A glutamate sits between a proline and an isoleucine in a loop of our target, a metal-sulfur cluster assembly factor from Ignavibacteriota. How should an antibody meet a charge with such greasy neighbours?

Here is the target: MLTPEQITTLLRNVIDPEIGVNIVDLGLVYGVEVSESEIKITMTLTTPGCPMHDSIITWTENIIKKYAPDGNVMINLVWEPAWSPARIVPSVREELGI

And here is the starting antibody Fv: VH: QVQLQESGPGLVKPSETLSLTCTVSGGLVSKIGTFWGWIRQPPGKGLEWIGSINSSGITNYNPSLKSRVTISVDTSKNQFSLKMNSMTAADTAVYYCARKGFKVDDEDGKFSFSLLDYWGQGTLVTVSS VL: QSALTQPPSVSGAPGQRVAISCTGSSANIGDGKYVHWYQQLPRTAPKLLIYGKNKRASGVPDRFSGSQSGTSASLVITGLQPEDEADYFCQSSDSESQAIVFGTGTKVTVL

Predicted structure:
Amino acid sequence: MLTPEQITTLLRNVIDPEIGVNIVDLGLVYGVEVSESEIKITMTLTTPGCPMHDSIITWTENIIKKYAPDGNVMINLVWEPAWSPARIVPSVREELGI
Amino acid sequence: QVQLQESGPGLVKPSETLSLTCTVSGGLVSKIGTFWGWIRQPPGKGLEWIGSINSSGITNYNPSLKSRVTISVDTSKNQFSLKMNSMTAADTAVYYCARKGFKVDDEDGKFSFSLLDYWGQGTLVTVSS
Amino acid sequence: QSALTQPPSVSGAPGQRVAISCTGSSANIGDGKYVHWYQQLPRTAPKLLIYGKNKRASGVPDRFSGSQSGTSASLVITGLQPEDEADYFCQSSDSESQAIVFGTGTKVTVL
Repeated sequence: MLTPEQITTLLRNVIDPEIGVNIVDLGLVYGVEVSESEIKITMTLTTPGCPMHDSIITWTENIIKKYAPDGNVMINLVWEPAWSPARIVPSVREELGI
Repeated sequence: QVQLQESGPGLVKPSETLSLTCTVSGGLVSKIGTFWGWIRQPPGKGLEWIGSINSSGITNYNPSLKSRVTISVDTSKNQFSLKMNSMTAADTAVYYCARKGFKVDDEDGKFSFSLLDYWGQGTLVTVSS
Repeated sequence: QSALTQPPSVSGAPGQRVAISCTGSSANIGDGKYVHWYQQLPRTAPKLLIYGKNKRASGVPDRFSGSQSGTSASLVITGLQPEDEADYFCQSSDSESQAIVFGTGTKVTVL
């Protein structure tokens, strides 16, 4: 069974195609919960209503399924609290110039 | 200031491959959050997106051109390039390289993505026998 | 690949107001994609004029303004000047492919 920390490391492979930065460093992952049979990812996105939502969500599901095939993956996409640039990891925010 | 300069041949024969290079100065092609793009403009006509790449290899191509186009980046030379196969007279145009980036509004924190804030001067490519 | 529709030309006398429409669809502007605007002076590269529907790029005079609603956007030039004579292009992104989509272009003529 993968730990929340190991799952978070996997999620660094999921890239927001508009920024080119992984979803963890962008602060898009609000939570990772692991139970006996379920892996729940609570996350948001930078732009509501974008069709790329499906691609990012599918990528997230697939990478977790690859390394935790016995877990049921649940993506809990939320819009509250609203995402903002302040959630970006500080060193990445500096490199982005924001 | 970031500056971009296109280079390559101005004349290409029909059916041959166009190869253009864009040299970046005043910034790095490897800068995170930044994409490097190509646009073309036939004489007297509008702008057409060709595609973009970032230093990690994430690409975006105009679907109508995708089968003929390859964009690549060379971080050691601080350059990115366009190859377009099977050129025809319809491909005669001024070709621009540009930086595709984003801006953040200081007051509301909202992002504006996919803006082209720096452009090269353009290079005319003529397809003629 | 659908272009965004702009009028081919608009004209005005110095000091007048002109507006340029940019019409898209639910697959781009109508899907919440911001519209950007570029000015292309004769024989030069385009330059960013308006971004994020209504923000002026650095150095752009305040007589240029933008707006966006529904599936359309508009660029307005008030106090028209001779140096504003140029081609103007709107730009959005296609929701499915994420590829940049330009408008058909509008030539502004100062009478």

Numbering runs sequentially along each chain, and antibody residues are always marked heavy or light. Every structure and outcome here, however believable, is computed rather than measured.

At the start, light K33 forms a salt bridge with that glutamate, target E18. Heavy F35 and F113 lie against target I19, heavy I32 and F102 meet target L96, and light CDR3 covers target P51 and M52.

## Lysine in heavy CDR1

Where would you sort F to K at heavy position 35: stronger binder, weaker binder, or no change? Weaker, the prediction says.

The phenyl ring rests on target I19 and G20, whereas lysine only grazes target P17 and E18. A nearby acid does not guarantee a salt bridge, and losing the nonpolar cover is the likely cost. We keep the starting design.

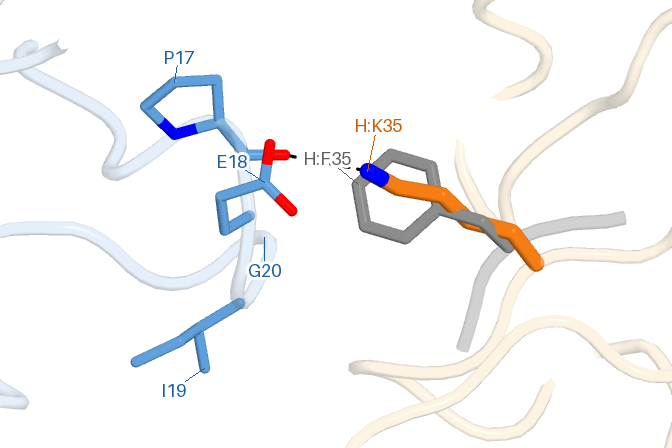
F to K at heavy position 35 beside target P17 through G20, with the old side chain gray, the new one orange and the target blue. Dashes in these pictures mark polar contacts in a single prediction; the text follows the consensus of the predictions, so the two can differ.

## Two glycines and a ring

What verdict would you give G to Q at heavy position 33, F to N at heavy 35 and G to Y at heavy 109? Very unfavourable; predicted binding falls sharply.

Previously, heavy G33 shares a backbone hydrogen bond with target I19, heavy F35 covers that same residue, and heavy G109 skims target P85. Now the antibody cannot be placed reliably, so we have no new contacts to read and cannot single out a culprit.

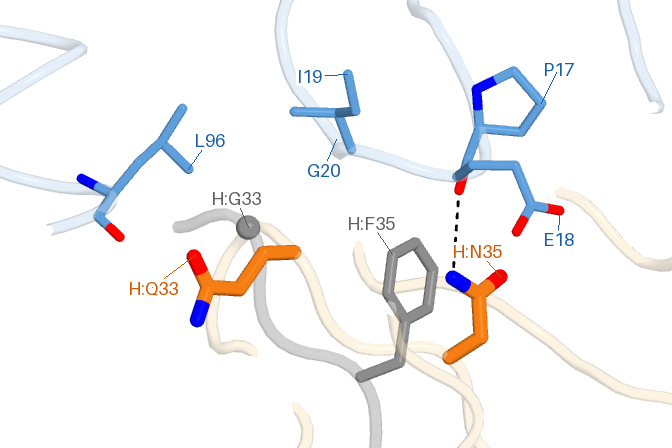
G to Q at heavy position 33 and F to N at heavy 35, near target E18, I19, G20 and L96.

## An amide in light CDR1

Does D to N at light position 31 leave binding increased, decreased or unchanged? About unchanged, as modelled.

Aspartate brushes target G49, C50 and P51, and asparagine brushes only G49. Heavy K31 also loses its hydrogen bond to the backbone of target E95. The charge at this fringe seems to matter little, and we stay with the starting design.

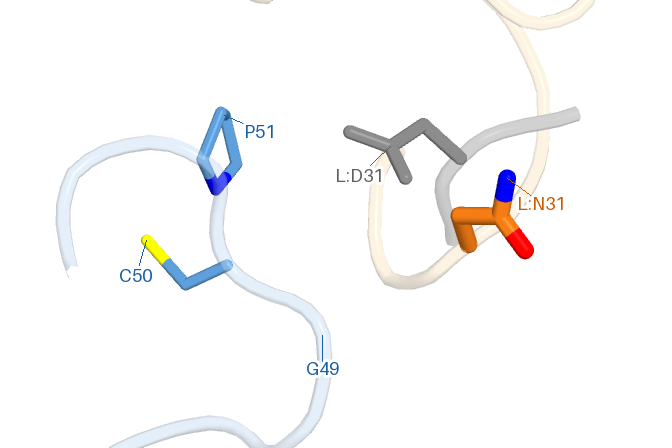
D to N at light position 31, beside target G49, C50 and P51.

## Lysine in light CDR3

Would Q to K at light position 98 make the binder better? Probably, yes; predicted binding rises.

Like glutamine, lysine lies against target M52, but it adds a hydrogen bond to the backbone of target P51. Elsewhere, heavy K100 gains a salt bridge to target E18 and light S93 settles against target P51. These gains plausibly outweigh the loss of the heavy K31 hydrogen bond. This becomes the best design so far.

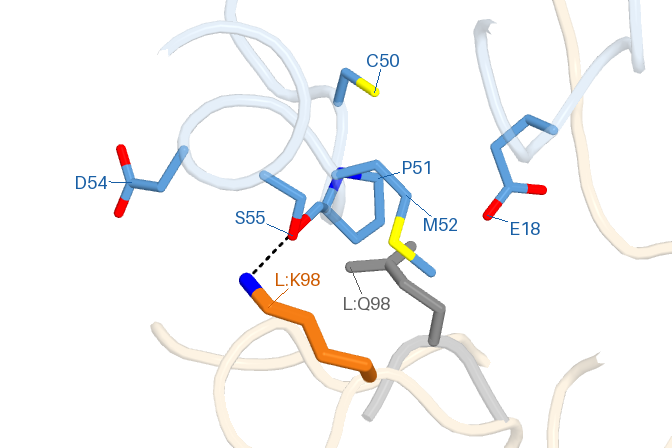
Q to K at light position 98, with target E18, P51 and M52.

## Both CDR1 loops

What do you predict for I to L at heavy position 32, T to V at heavy 34 and Y to F at light 34? Stronger engagement is expected.

Leucine touches target V21, E95 and L96, just as isoleucine does, and neither position 34 makes lasting contact before or after. The contacts do not explain the gain, and no single replacement can claim it. All three carry forward.

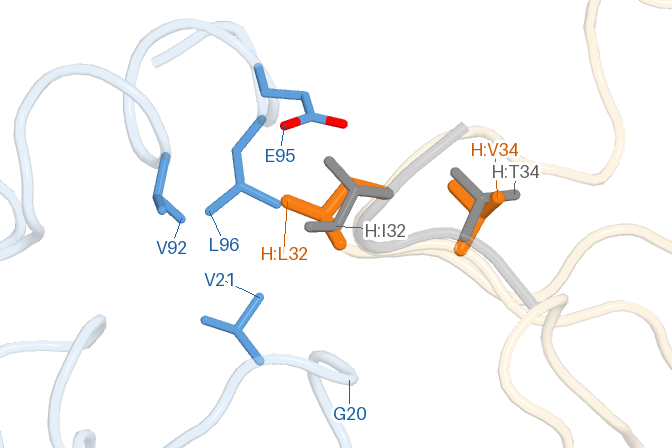
I to L at heavy position 32 and T to V at heavy 34, with target V21, E95 and L96.

## A ring at heavy 32

What happens if we go with L to F at heavy position 32? Modelled binding gets much weaker.

The ring still meets target V21, E95 and L96, but heavy F35 loses its hold on target P17, E18 and I19. Perhaps the extra bulk levers that neighbour away from the target loop. Leucine stays.

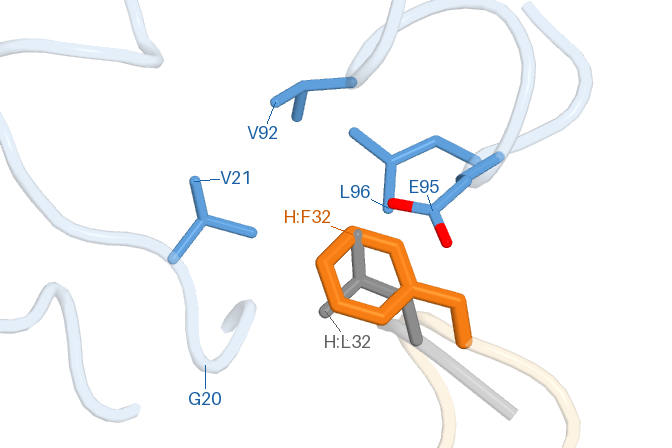
L to F at heavy position 32, among target V21, V92, E95 and L96.

## An acid at heavy 32

Which bin takes L to E at heavy position 32: stronger, weaker, or no change? A far weaker binder, by prediction.

No trustworthy arrangement of the complex emerges, so we can only reason from where leucine sits. A carboxylate would probably be unwelcome between nonpolar target V21 and L96, with acidic E95 alongside.

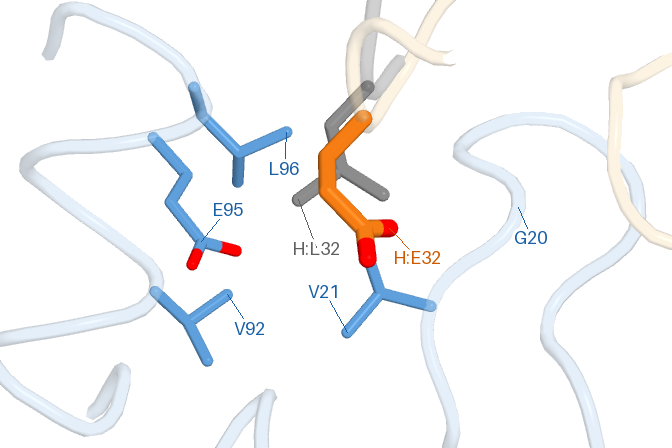
L to E at heavy position 32, with target V21, E95 and L96.

## The rings of heavy CDR3

What is your verdict on F to P at heavy position 102, F to L at heavy 111 and F to P at heavy 113? Unfavourable; computed binding goes down.

Heavy 102 gives up target L96 and merely grazes E18. Heavy 111 keeps target W83, while heavy 113 moves from target E18 and I19 to T47. Uncovering L96 is a reasonable suspect, though this design alone cannot separate the effects. We set it aside.

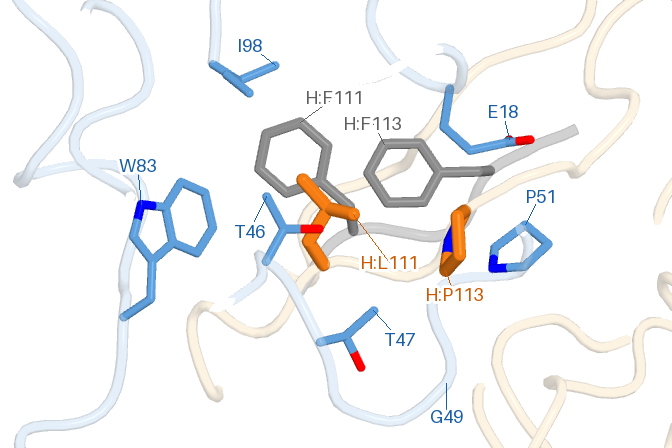
F to L at heavy position 111 and F to P at heavy 113, with target E18, T47 and W83.

## Changes across three loops

How would you classify N to P at heavy position 54, G to T at light 32 and S to N at light 95? Predicted binding is greatly decreased.

Heavy 54 loses a faint touch on target G20, light 32 goes from skimming target G49 to pressing on T47, and light 95 stays on target P51. Despite gains elsewhere, the salt bridge from heavy K100 to target E18 disappears, as do contacts with target I15 and P17. A shifted fit may be responsible.

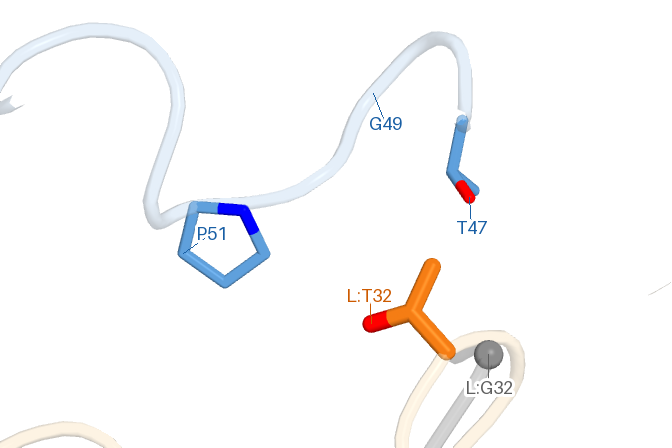
G to T at light position 32 near target T47, G49 and P51, with the old binder laid onto the new pose.

## Two lysines and an isoleucine

Would I to Y at heavy position 58, K to N at heavy 100 and K to F at light 98 improve the binder? Probably not; it looks far worse in the prediction.

Light F98 keeps target M52 and adds P17 and E18. But heavy 58 leaves target I15, and heavy 100 loses its salt bridge to target E18. Covering a carboxylate with a ring while removing its partner charge is likely costly, although the blame may be shared.

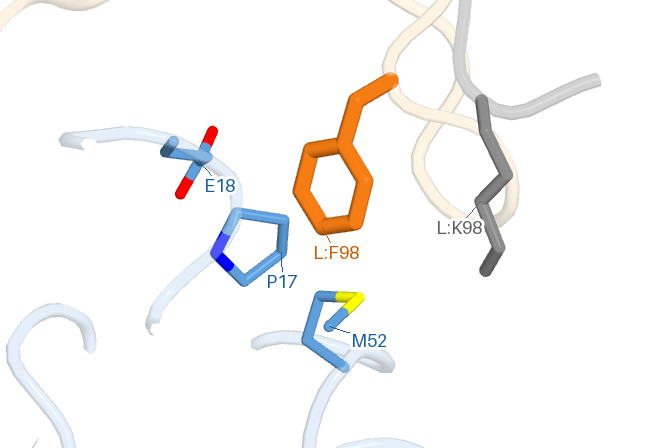
K to F at light position 98 near target P17, E18 and M52, with the old binder overlaid on the new pose.

## Heavy CDR3 and light CDR2

Can you predict the consequence of F to L at heavy position 111, S to N at heavy 114 and K to Q at light 55? Little change in engagement is expected.

Leucine still rests on target W83, asparagine preserves serine's hydrogen bond to target E18, and light 55 stays out of steady contact. The heavy K100 salt bridge goes, perhaps offset by a new hydrogen bond from heavy K110 to the backbone of target W83. None of these replacements carries forward.

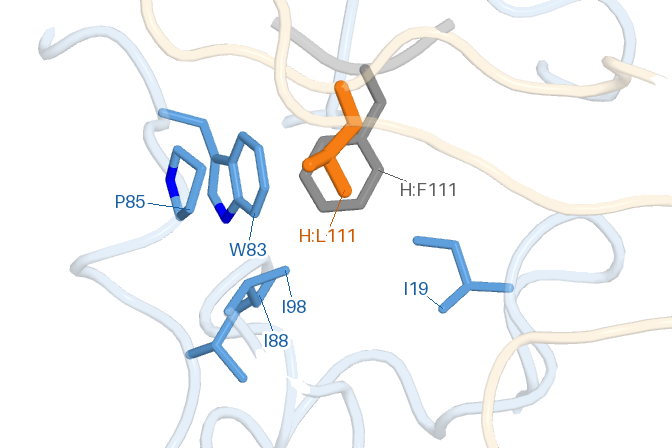
F to L at heavy position 111, with target I19, W83 and P85.

## Proline at heavy 113

What happens to binding with F to P at heavy position 113 alone? It improves in the model.

Phenylalanine presses on target E18 and I19, while proline scarcely reaches E18 and T47. Meanwhile heavy V104 gains target P85 and heavy F111 gains target T46, although heavy I58 leaves target I15. Proline may shape the loop so that its neighbours sit better, which suggests the earlier setback involved its companion replacements. This is now the best design so far.

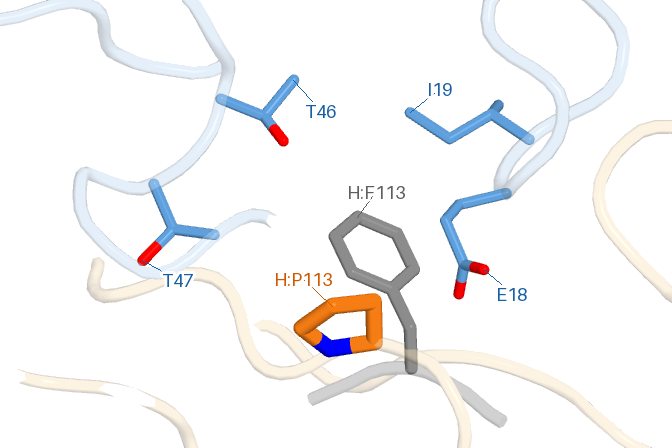
F to P at heavy position 113, beside target E18, I19, T46 and T47.

## Leucine at heavy 113

Stronger, weaker, or no change: where does P to L at heavy position 113 belong? With the weaker binders, as computed.

Leucine makes fuller contact with target E18, but heavy V104 lets go of target P85. Both larger side chains trail proline here, so loop shape seems to matter more than direct contact. Proline stays.

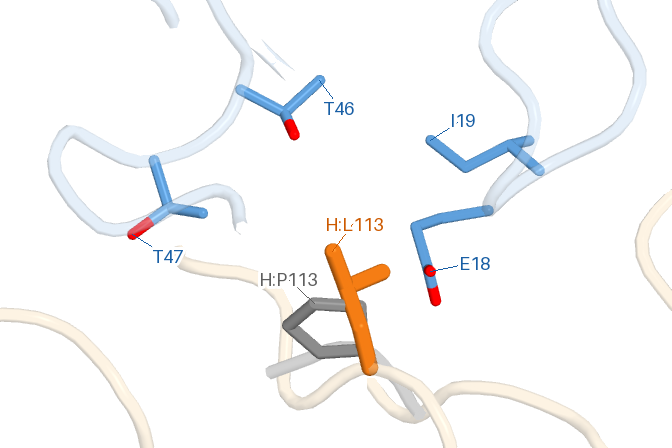
P to L at heavy position 113, beside target E18, I19, T46 and T47.

## An amide at heavy 35

What verdict does F to N at heavy position 35 earn by itself? Unfavourable; predicted binding drops.

The ring's contact with target E18 and I19 gives way to a hydrogen bond to the E18 backbone, and heavy G33 and N54 also gain bonds to that loop. Why is this not enough? Such bonds partly just replace bonds to water. Since lysine also falls short here, nonpolar cover is probably what counts.

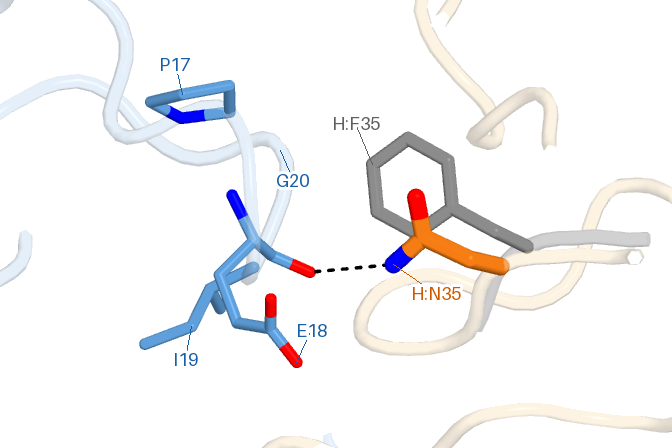
F to N at heavy position 35, beside target P17 through G20.

## Serine at heavy 32

Is binding increased, decreased or unchanged by L to S at heavy position 32? Decreased, according to the prediction.

Serine keeps target E95 but loses V21 and L96. It appears too short and polar to span the patch as leucine does.

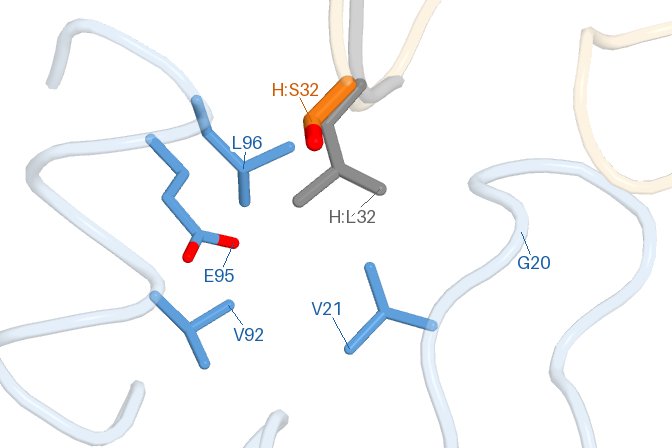
L to S at heavy position 32, with target V21, E95 and L96.

## What does this target want?

The best design overall is predicted to bind far better than the start, with a confidently modelled interface. Its heavy chain carries I to L at position 32, T to V at 34 and F to P at 113. Its light chain carries Y to F at position 34 and Q to K at 98.

Here is its sequence: VH: QVQLQESGPGLVKPSETLSLTCTVSGGLVSKLGVFWGWIRQPPGKGLEWIGSINSSGITNYNPSLKSRVTISVDTSKNQFSLKMNSMTAADTAVYYCARKGFKVDDEDGKFSPSLLDYWGQGTLVTVSS VL: QSALTQPPSVSGAPGQRVAISCTGSSANIGDGKFVHWYQQLPRTAPKLLIYGKNKRASGVPDRFSGSQSGTSASLVITGLQPEDEADYFCQSSDSESKAIVFGTGTKVTVL

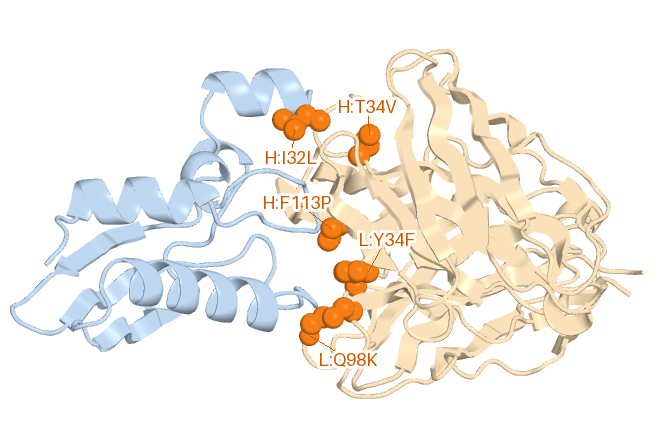
The whole final complex, with the target pale blue, the binder pale orange and side chains that differ from the start as orange spheres.

The predictions favour polar partners for target E18, here heavy K100 and S114, surrounded by nonpolar contacts. They favour a ring at heavy 35 over target I19 and a medium aliphatic side chain at heavy 32 against target V21 and L96. Heavy F102, V104 and F111 cover target L96, I98, P85 and W83, and leucine appears tolerable at heavy 111. Proline is preferred at heavy 113, and lysine at light 98 beside target M52.

What do they discourage? Avoid a bulky, acidic or small polar side chain at heavy 32, lysine or asparagine at heavy 35, and combinations that take away the charged partner of target E18 without compensation. Judge each added contact by what it costs the neighbours.